Engineer: The target is 30S ribosomal protein S3ae from a Candidatus Pacearchaeota archaeon, with this sequence: MAEQSKKIVRKKFFDVSIPLTASKVKLYASNEQELNNRVANIDMTKNLKGKNVELKARIIYKDGKLDSELVSLIVLPSYIRRTMRRGIDYIEDSFKTSCKDAELIIKPFMITRNHISRNLRKEVRNATRKFLEGYSNIKTVKELFSELMTNKLQRSISLKVKKIYPLAFCEIRWIEVIGPPIKKKTEVQEEPVETTQ

The starting design is an 82-residue minibinder: DEEEEFYRELARQAKEALRGRDPEARRRMIAKFRRLVRRAAESGDEELGLDYLMIFGQAVIDDPEGLEAFREIEDEFWREIQ

In silico complex, binder last:
Amino acid sequence: MAEQSKKIVRKKFFDVSIPLTASKVKLYASNEQELNNRVANIDMTKNLKGKNVELKARIIYKDGKLDSELVSLIVLPSYIRRTMRRGIDYIEDSFKTSCKDAELIIKPFMITRNHISRNLRKEVRNATRKFLEGYSNIKTVKELFSELMTNKLQRSISLKVKKIYPLAFCEIRWIEVIGPPIKKKTEVQEEPVETTQ
Amino acid sequence: DEEEEFYRELARQAKEALRGRDPEARRRMIAKFRRLVRRAAESGDEELGLDYLMIFGQAVIDDPEGLEAFREIEDEFWREIQ
Repeated sequence: MAEQSKKIVRKKFFDVSIPLTASKVKLYASNEQELNNRVANIDMTKNLKGKNVELKARIIYKDGKLDSELVSLIVLPSYIRRTMRRGIDYIEDSFKTSCKDAELIIKPFMITRNHISRNLRKEVRNATRKFLEGYSNIKTVKELFSELMTNKLQRSISLKVKKIYPLAFCEIRWIEVIGPPIKKKTEVQEEPVETTQ
Repeated sequence: DEEEEFYRELARQAKEALRGRDPEARRRMIAKFRRLVRRAAESGDEELGLDYLMIFGQAVIDDPEGLEAFREIEDEFWREIQ
């Protein structure tokens, strides 16, 4: 009996739009369903005026339509290295937080104007984390990525921290979707005084 | 200390008005935050404007219409301080 021949499936390119960009990526696959959950890398350096940035988008195939959602934005080490100088301090952090539609990991990177004390660096780090945790809660992934691409989030951090210490440089060097949103811890929920009888 | 208490009371008032069932109280509170953010931006107190935005955003965090108002006020803020 002849060996059953494998069905020949020809591969072709599919176009998928990337949110917040005018870009489409061409992905090579046998069919659209094969693309589901694939991650595409997009170099956004030209679009962000010299900031060396890599976007990642996850492909979604649903109801016969190819779409995508942004899952990470990373500032490349080459850009971060250009900000490094002597006579200053670097403040970094890495933490998980939730936004309206996802759980995130966020890694801020900040540079002081001169050497500052360890306590002051800790104070800046803590204030930045607290701000980002609160701010991300009211935003979606798409909104956060948009604000990162336009430097609004970075400026917000700098403005918020200014009372403690005015930064020379502020960036989010890494933001990544790591899962669905985590339910917020609740005390007794603020029970509205909905009615008095 | 005094500043922290001010923000806490403002946040409490915002949640009461924006999450309550009185449409007039809700409209007044939205207008109040729009004025507060605008004045902060016009006076150059950008951090205060961000604090007002954060308080408002948290108060309407689960409210799609409230979040639309938040985005409008936020857009106005960024236009003013550009």

How does it sit?

Analyst: The structures and binding effects here may be plausible, but all are computed and none is measured. The binder mainly uses its third and fourth helices. Its Leu50 lies against the target's Ser156 and Leu159, and its Met54 against Phe131, Gly134 and Tyr135. Around them, binder acids pair with the target's Lys139, Arg155, Lys160 and Lys163.

Engineer: In helix 3, the binder's Glu46 forms a salt bridge with the target's Arg155 and rests on Leu159. If I introduce Glu46 to Tyr, does binding go down?

Analyst: Yes, it is predicted to drop sharply, and the mutant has no reliable docked position. A bulky, neutral ring probably suits this spot beside a positive charge poorly.

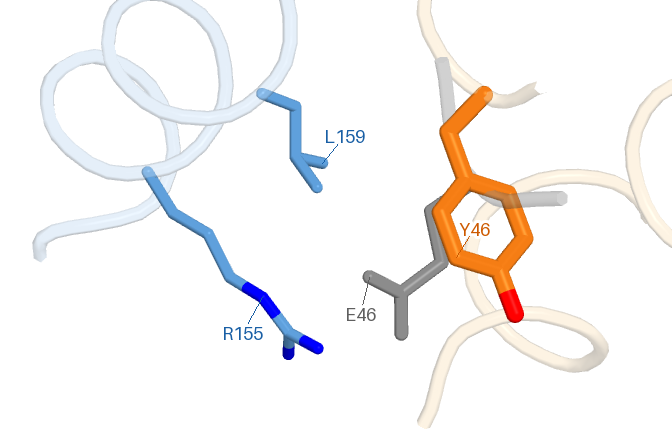
Glu46 to Tyr near the target's Arg155 and Leu159, with the old side chain gray, the new one orange and target residues blue. Only one of the repeated predictions is pictured each time, with dashes for its possible hydrogen bonds; the discussion ignores those that don't recur across predictions.

Engineer: In helix 4, Leu67 touches the target's Lys100 and the Ile81 backbone hydrogen-bonds to Arg155, which the terminal Gln82 only grazes. What happens with Leu67 to Gly, Ile81 to Leu and Gln82 to Asn?

Analyst: Predicted binding deteriorates badly, leaving no trustworthy arrangement to inspect. Glycine removes a side chain and may loosen the helix, but the three swaps cannot be separated.

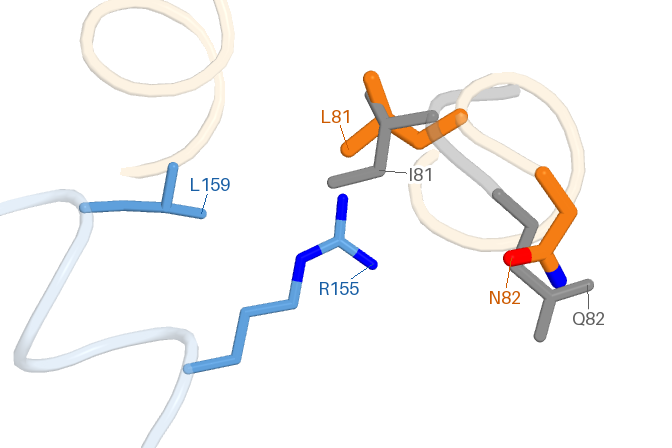
Ile81 to Leu and Gln82 to Asn, with the target's Arg155 and Leu159.

Engineer: Leu50, in helix 3, sits against the target's Ser156 and Leu159. Is the binder worse after Leu50 to Lys than the incumbent, our best design so far?

Analyst: Yes, it is expected to bind far worse, and its placement becomes uncertain. The likely trouble is a positive charge pushed into a nonpolar contact, close to the target's own Arg155 and Lys160.

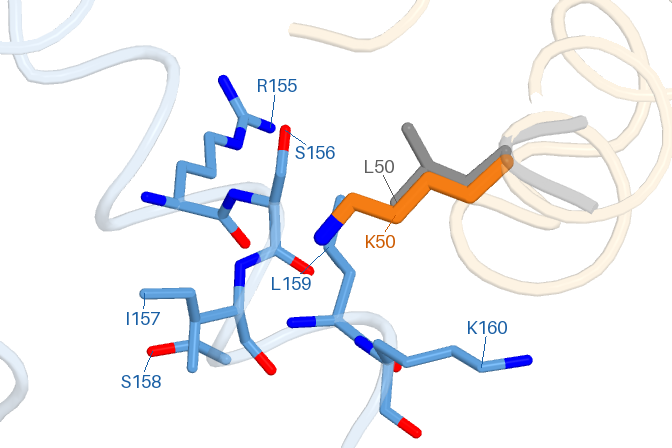
Leu50 to Lys, laid onto the earlier design's pose beside target residues Arg155 through Lys160.

Engineer: Back to Glu46, with its contacts to Arg155 and Leu159. If I introduce Glu46 to Asp, does binding go down?

Analyst: No, predicted binding rises a great deal, and this becomes the incumbent. Asp46 keeps the Leu159 contact but loses the salt bridge, so the contacts don't explain the gain. Perhaps the shorter acid fits better, or steadies the start of helix 3, a place aspartate often favors.

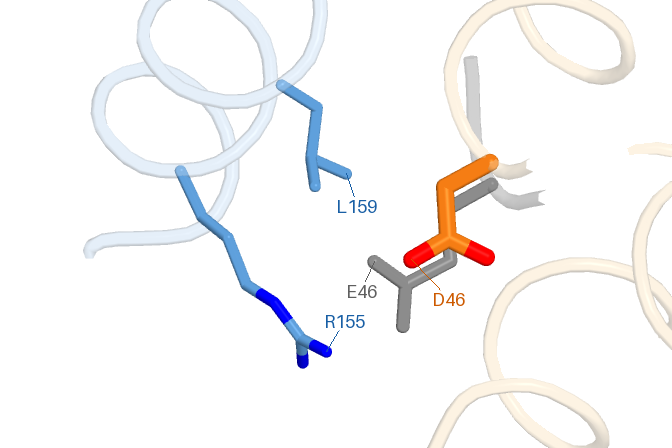
Glu46 to Asp, with the target's Arg155 and Leu159.

Engineer: Further along helix 3, Gln58 hydrogen-bonds to the backbone of the target's Gly134 and leans on Ile138. What happens with Gln58 to Lys?

Analyst: Binding probably deteriorates in the prediction. Lys58 only brushes those residues, while the binder's Met54 loses Phe131 and its Ile81 stops nestling against Arg155. Lysine seems a poor substitute for the amide's hydrogen bond.

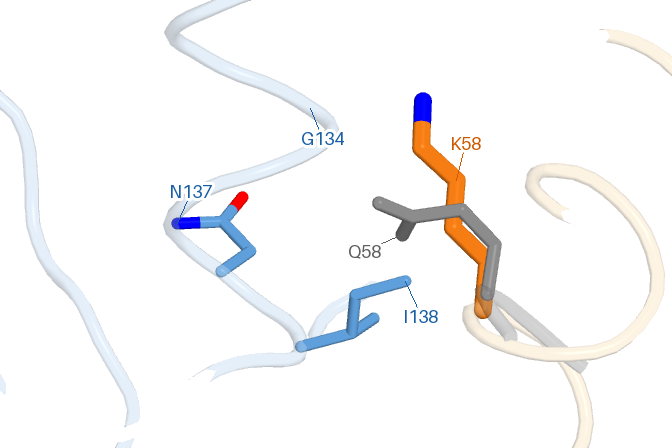
Gln58 to Lys, with the target's Gly134, Asn137 and Ile138.

Engineer: Met54 covers the target's Phe131, Gly134 and Tyr135. Ile61, in the following loop, touches Asn137 and Ile138 and bonds through its backbone to Lys100. Ile81 meets Arg155. Is the binder worse after Met54 to Phe, Ile61 to Ala and Ile81 to Arg?

Analyst: Yes, far worse by prediction, with no dependable binding geometry. A rigid ring may not fit where methionine bends, alanine offers less surface, and arginine could repel Arg155. Any of these might be responsible.

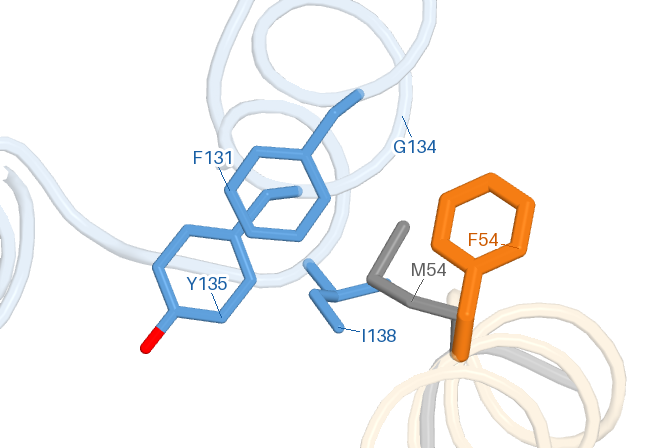
Met54 to Phe, laid onto the earlier design's pose near the target's Phe131, Gly134, Tyr135 and Ile138.

Engineer: Asp46 rests on the target's Leu159. If I introduce Asp46 to Ile, does binding go down?

Analyst: Yes, computed binding falls steeply, and the complex is no longer placed with confidence. A nonpolar neighbor for leucine sounds suitable, but together with the tyrosine result, this suggests the position needs something small and polar.

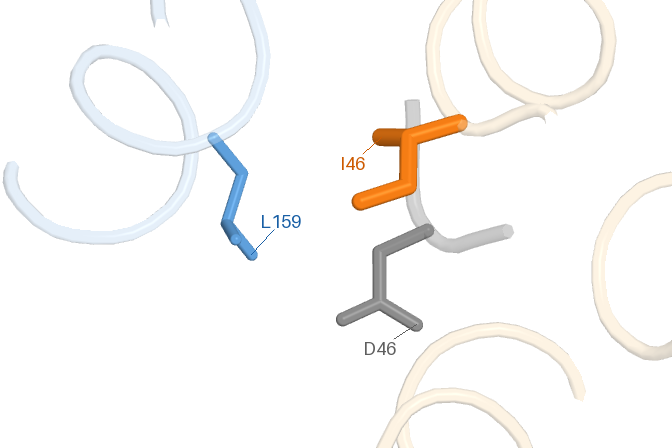
Asp46 to Ile, with the target's Leu159.

Engineer: Ile61 still meets the target's Lys100, Asn137 and Ile138. Asp62, in the same loop, skims Lys100, and Leu67 lies against it. What happens with Ile61 to Lys, Asp62 to Gln and Leu67 to Tyr?

Analyst: Predicted binding improves, and all three swaps enter the incumbent. Lys61 keeps the backbone bond to Lys100 and hydrogen-bonds to Asn137, as Gln58 now does too. Tyr67 lies against Ile138 and Glu143, hydrogen-bonding to the former's backbone and to the latter. Gln62 makes no lasting contact, and Ile81 eases away from Arg155. The added hydrogen bonds plausibly help, though this mutant cannot apportion credit.

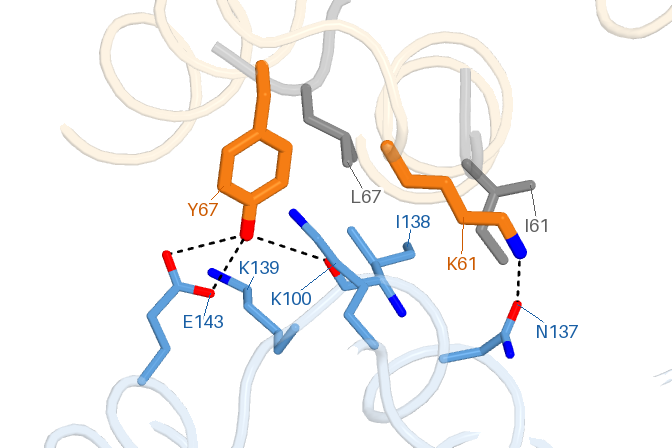
Ile61 to Lys and Leu67 to Tyr, with the target's Lys100, Asn137, Ile138 and Glu143.

Engineer: So Lys61 bonds to both Lys100 and Asn137. Is the binder worse after Lys61 to Ala than the incumbent?

Analyst: Yes, it is predicted to bind much worse. The backbone bond to Lys100 survives, but both position 61 and Gln58 lose their bonds to Asn137. The binder's Glu47 and Leu50 also stop pressing on Lys160. A side chain long enough to reach Asn137 apparently helps seat the wider interface.

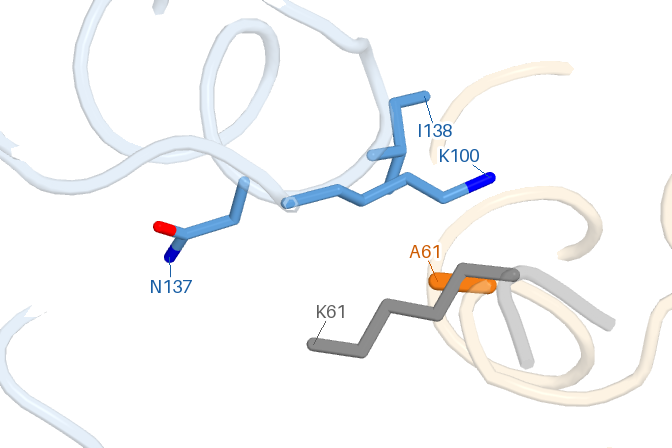
Lys61 to Ala, with the target's Lys100, Asn137 and Ile138.

Engineer: Gly49 is in helix 3 and has no regular contact with the target. If I introduce Gly49 to Ala, does binding go down?

Analyst: No, modelled binding goes up, and the swap is kept. Ala49 doesn't engage the target either, but Ile81 settles against Arg155 again and the Gln82 backbone bonds to that arginine. Alanine favors helices more than glycine does, so it may firm up the helix carrying Leu50 and Met54.

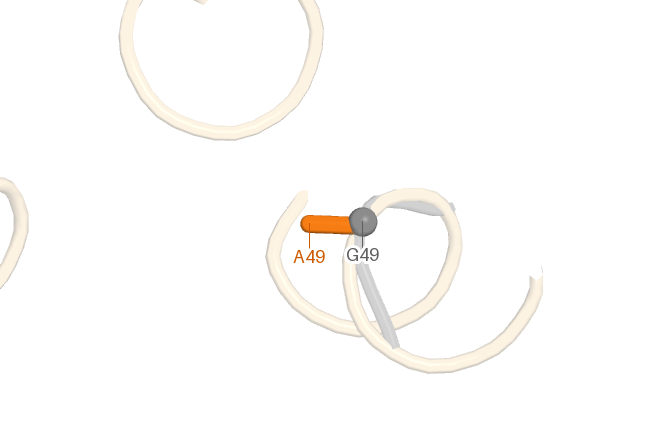
Gly49 to Ala, with no target residue close enough to draw.

Engineer: Glu42, in helix 2, also stays clear of the target. What happens with Glu42 to Ala?

Analyst: Predicted binding stays about level, so the incumbent stands. Ala42 is likewise out of contact. The Gln82 bond to Arg155 disappears, which suggests that bond matters little.

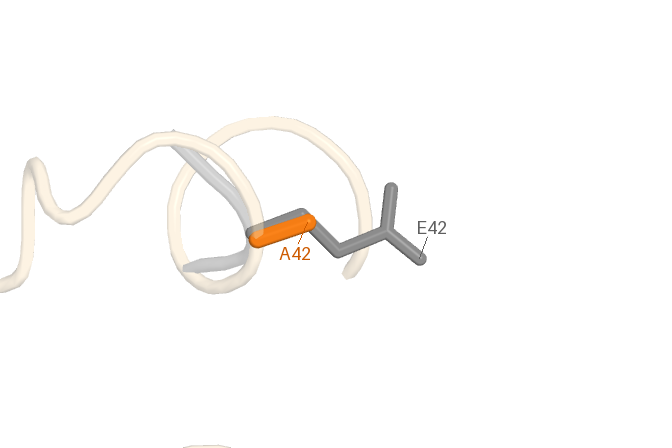
Glu42 to Ala, with no target residue within drawing range.

Engineer: Asp46 still touches the target's Leu159. Is the binder worse after Asp46 to Glu, restoring the original residue?

Analyst: Yes, the prediction is far worse. Glu46 keeps Leu159 and even gains a salt bridge with Lys162, while Gln82 loses its bond to Arg155. The contacts hardly account for such a drop. The two acids have the same charge, so length or local helix geometry probably matters more than an extra salt bridge.

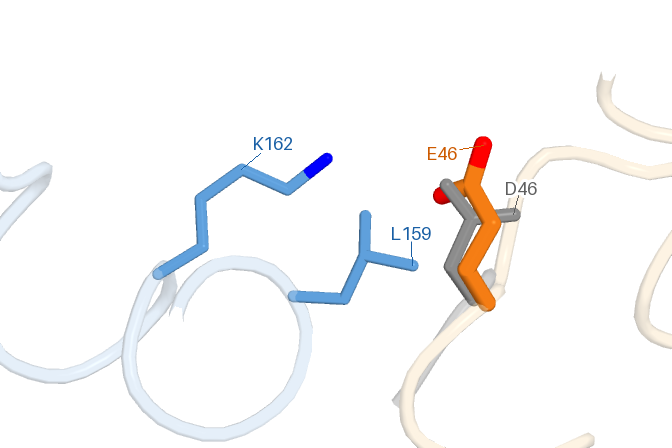
Asp46 to Glu, with the target's Leu159 and Lys162.

Engineer: Phe33 and Ala41, in helix 2, make no sustained target contact. Gln58 bonds to Gly134 and Asn137 and touches Ile138. If I introduce Phe33 to Ala, Ala41 to Val and Gln58 to Lys, does binding go down?

Analyst: Yes, it drops in the prediction. Lys58 rests on Gly134 and Ile138 without the hydrogen bonds, and the helix 2 positions remain off the interface. The binder's Leu50 gains Phe131, but its Asp45 loses a salt bridge with Lys163. The missing bonds may contribute, and removing phenylalanine could weaken the binder's own fold.

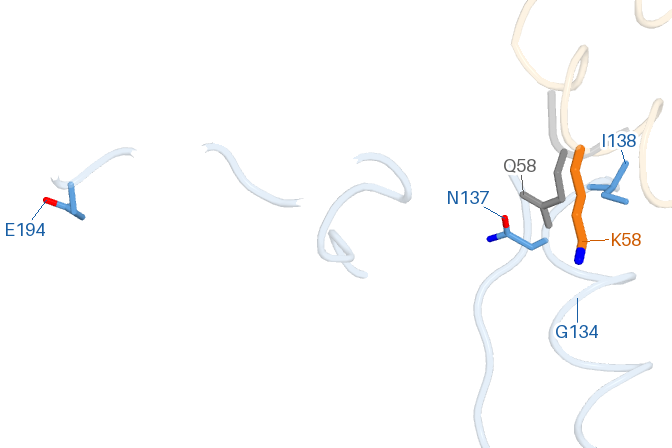
Gln58 to Lys, with the target's Gly134, Asn137, Ile138 and Glu194.

Engineer: Glu47, in helix 3, forms salt bridges with the target's Lys160 and Lys163. In helix 4, Phe70 lies against Ile138 and Lys139, and Phe77 just reaches Leu159. What happens with Glu47 to Ala, Phe70 to Asn and Phe77 to Arg?

Analyst: Binding is expected to deteriorate severely, and no convincing complex emerges. Charge pairing and aromatic surface go together, while a positive charge arrives near a basic stretch of the target. No single swap can be blamed.

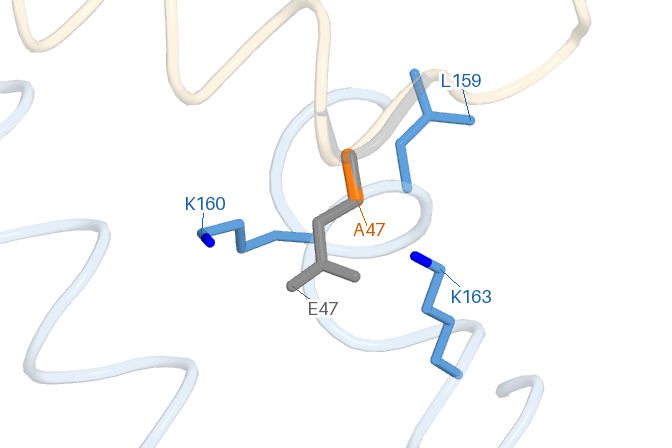
Glu47 to Ala, laid onto the earlier design's pose near the target's Leu159, Lys160 and Lys163.

Engineer: Glu47 also lies along Lys160 while pairing with both lysines. Is the binder worse after Glu47 to Asp alone?

Analyst: No, it is predicted to bind about the same, and the incumbent keeps glutamate. Asp47 retains the salt bridges and now leans on Lys163, while Leu50 loses Ser156. The flexible lysines can presumably reach an acid of either length.

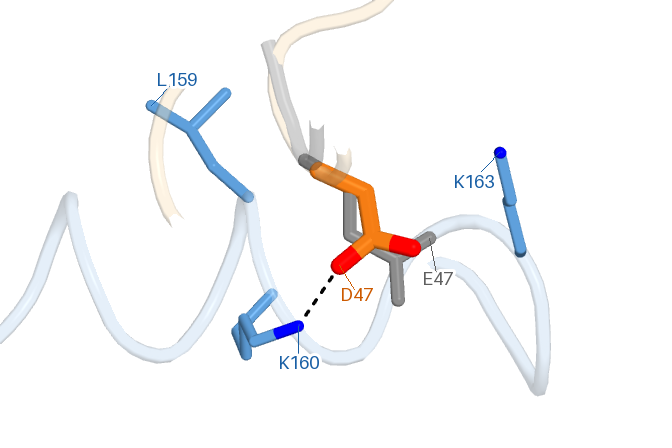
Glu47 to Asp, with the target's Leu159, Lys160 and Lys163.

Engineer: Tyr67 touches and hydrogen-bonds to the target's Ile138 and Glu143. If I introduce Tyr67 to Leu, does binding go down?

Analyst: Yes, computed binding drops. Leu67 makes only glancing contact with Lys100 and Ile138. The bonds from Gln58 to Asn137 and from Gln82 to Arg155 go too. This isolates tyrosine's contribution, which likely comes from combining a broad ring with a hydrogen-bonding hydroxyl.

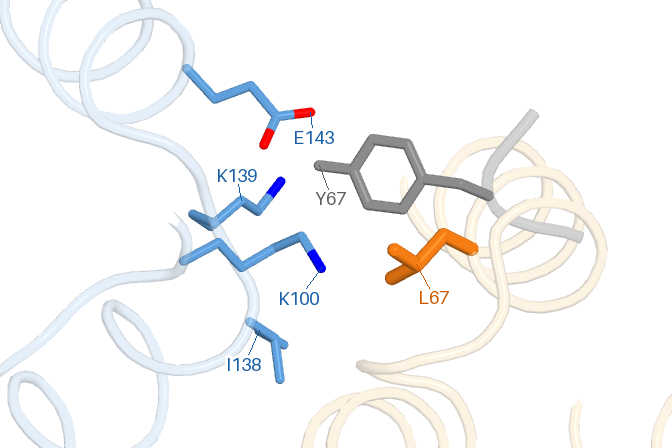
Tyr67 to Leu, with the target's Lys100, Ile138, Lys139 and Glu143.

Engineer: Ala41 and, in helix 4, Glu80 are off the interface, while Gln58 engages Gly134, Asn137 and Ile138. What happens with Ala41 to Val, Gln58 to Lys and Glu80 to Arg?

Analyst: Predicted binding stays roughly level, and the incumbent remains. Lys58 keeps only Ile138, Val41 and Arg80 stay out of contact, and Asp45 again loses Lys163. The contacts don't explain why this mutant holds up. The other swaps may compensate, so glutamine's hydrogen bonds look useful but dispensable in some settings.

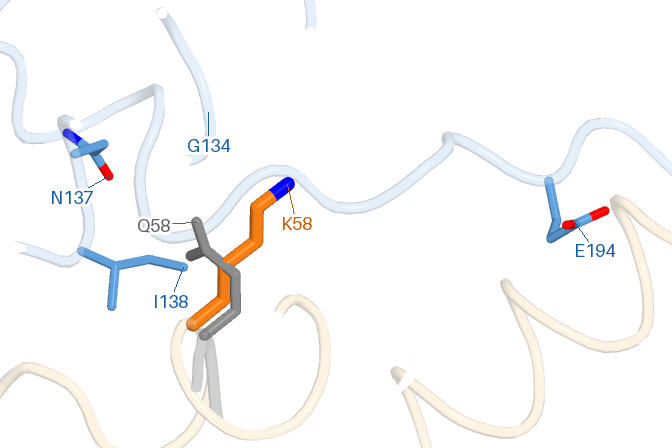
Gln58 to Lys, shown beside the target's Gly134, Asn137, Ile138 and Glu194.

Engineer: Which design comes out best overall?

Analyst: The one carrying Glu46 to Asp, Gly49 to Ala, Ile61 to Lys, Asp62 to Gln and Leu67 to Tyr. It is predicted to bind far better than the start, with a confidently modelled interface. Its sequence is: DEEEEFYRELARQAKEALRGRDPEARRRMIAKFRRLVRRAAESGDDELALDYLMIFGQAVKQDPEGYEAFREIEDEFWREIQ

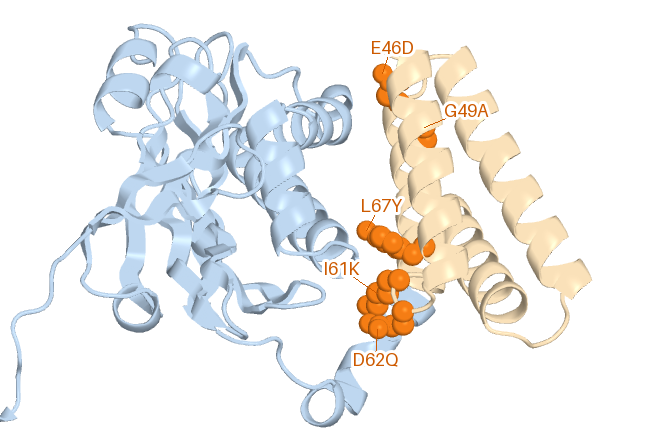
The whole final complex, with the target pale blue, the binder pale orange and side chains that differ from the start as orange spheres.

Engineer: What does this target want from a binder?

Analyst: The predictions favor a nonpolar center with acids beside it. The binder's Leu50 and Met54 cover the target's Leu159 and the patch around Phe131, flanked by Phe70 on Ile138 and Trp78 on Lys152, Arg155 and Ser156. Asp45, Asp51 and either acid at 47 meet Lys160 and Lys163, while Glu74 pairs with Lys139. Several of these roles rest on modelled contacts alone.

Single swaps give firmer support to aspartate at 46, helix-favoring alanine at 49, a long hydrogen-bonding side chain such as lysine at 61 for Asn137, and tyrosine at 67 for Ile138 and Glu143. Glutamine is the safer choice at 58. The predictions argue against a positive charge at 50, trimming 61 to alanine, and anything larger than aspartate at 46, even when it adds a salt bridge.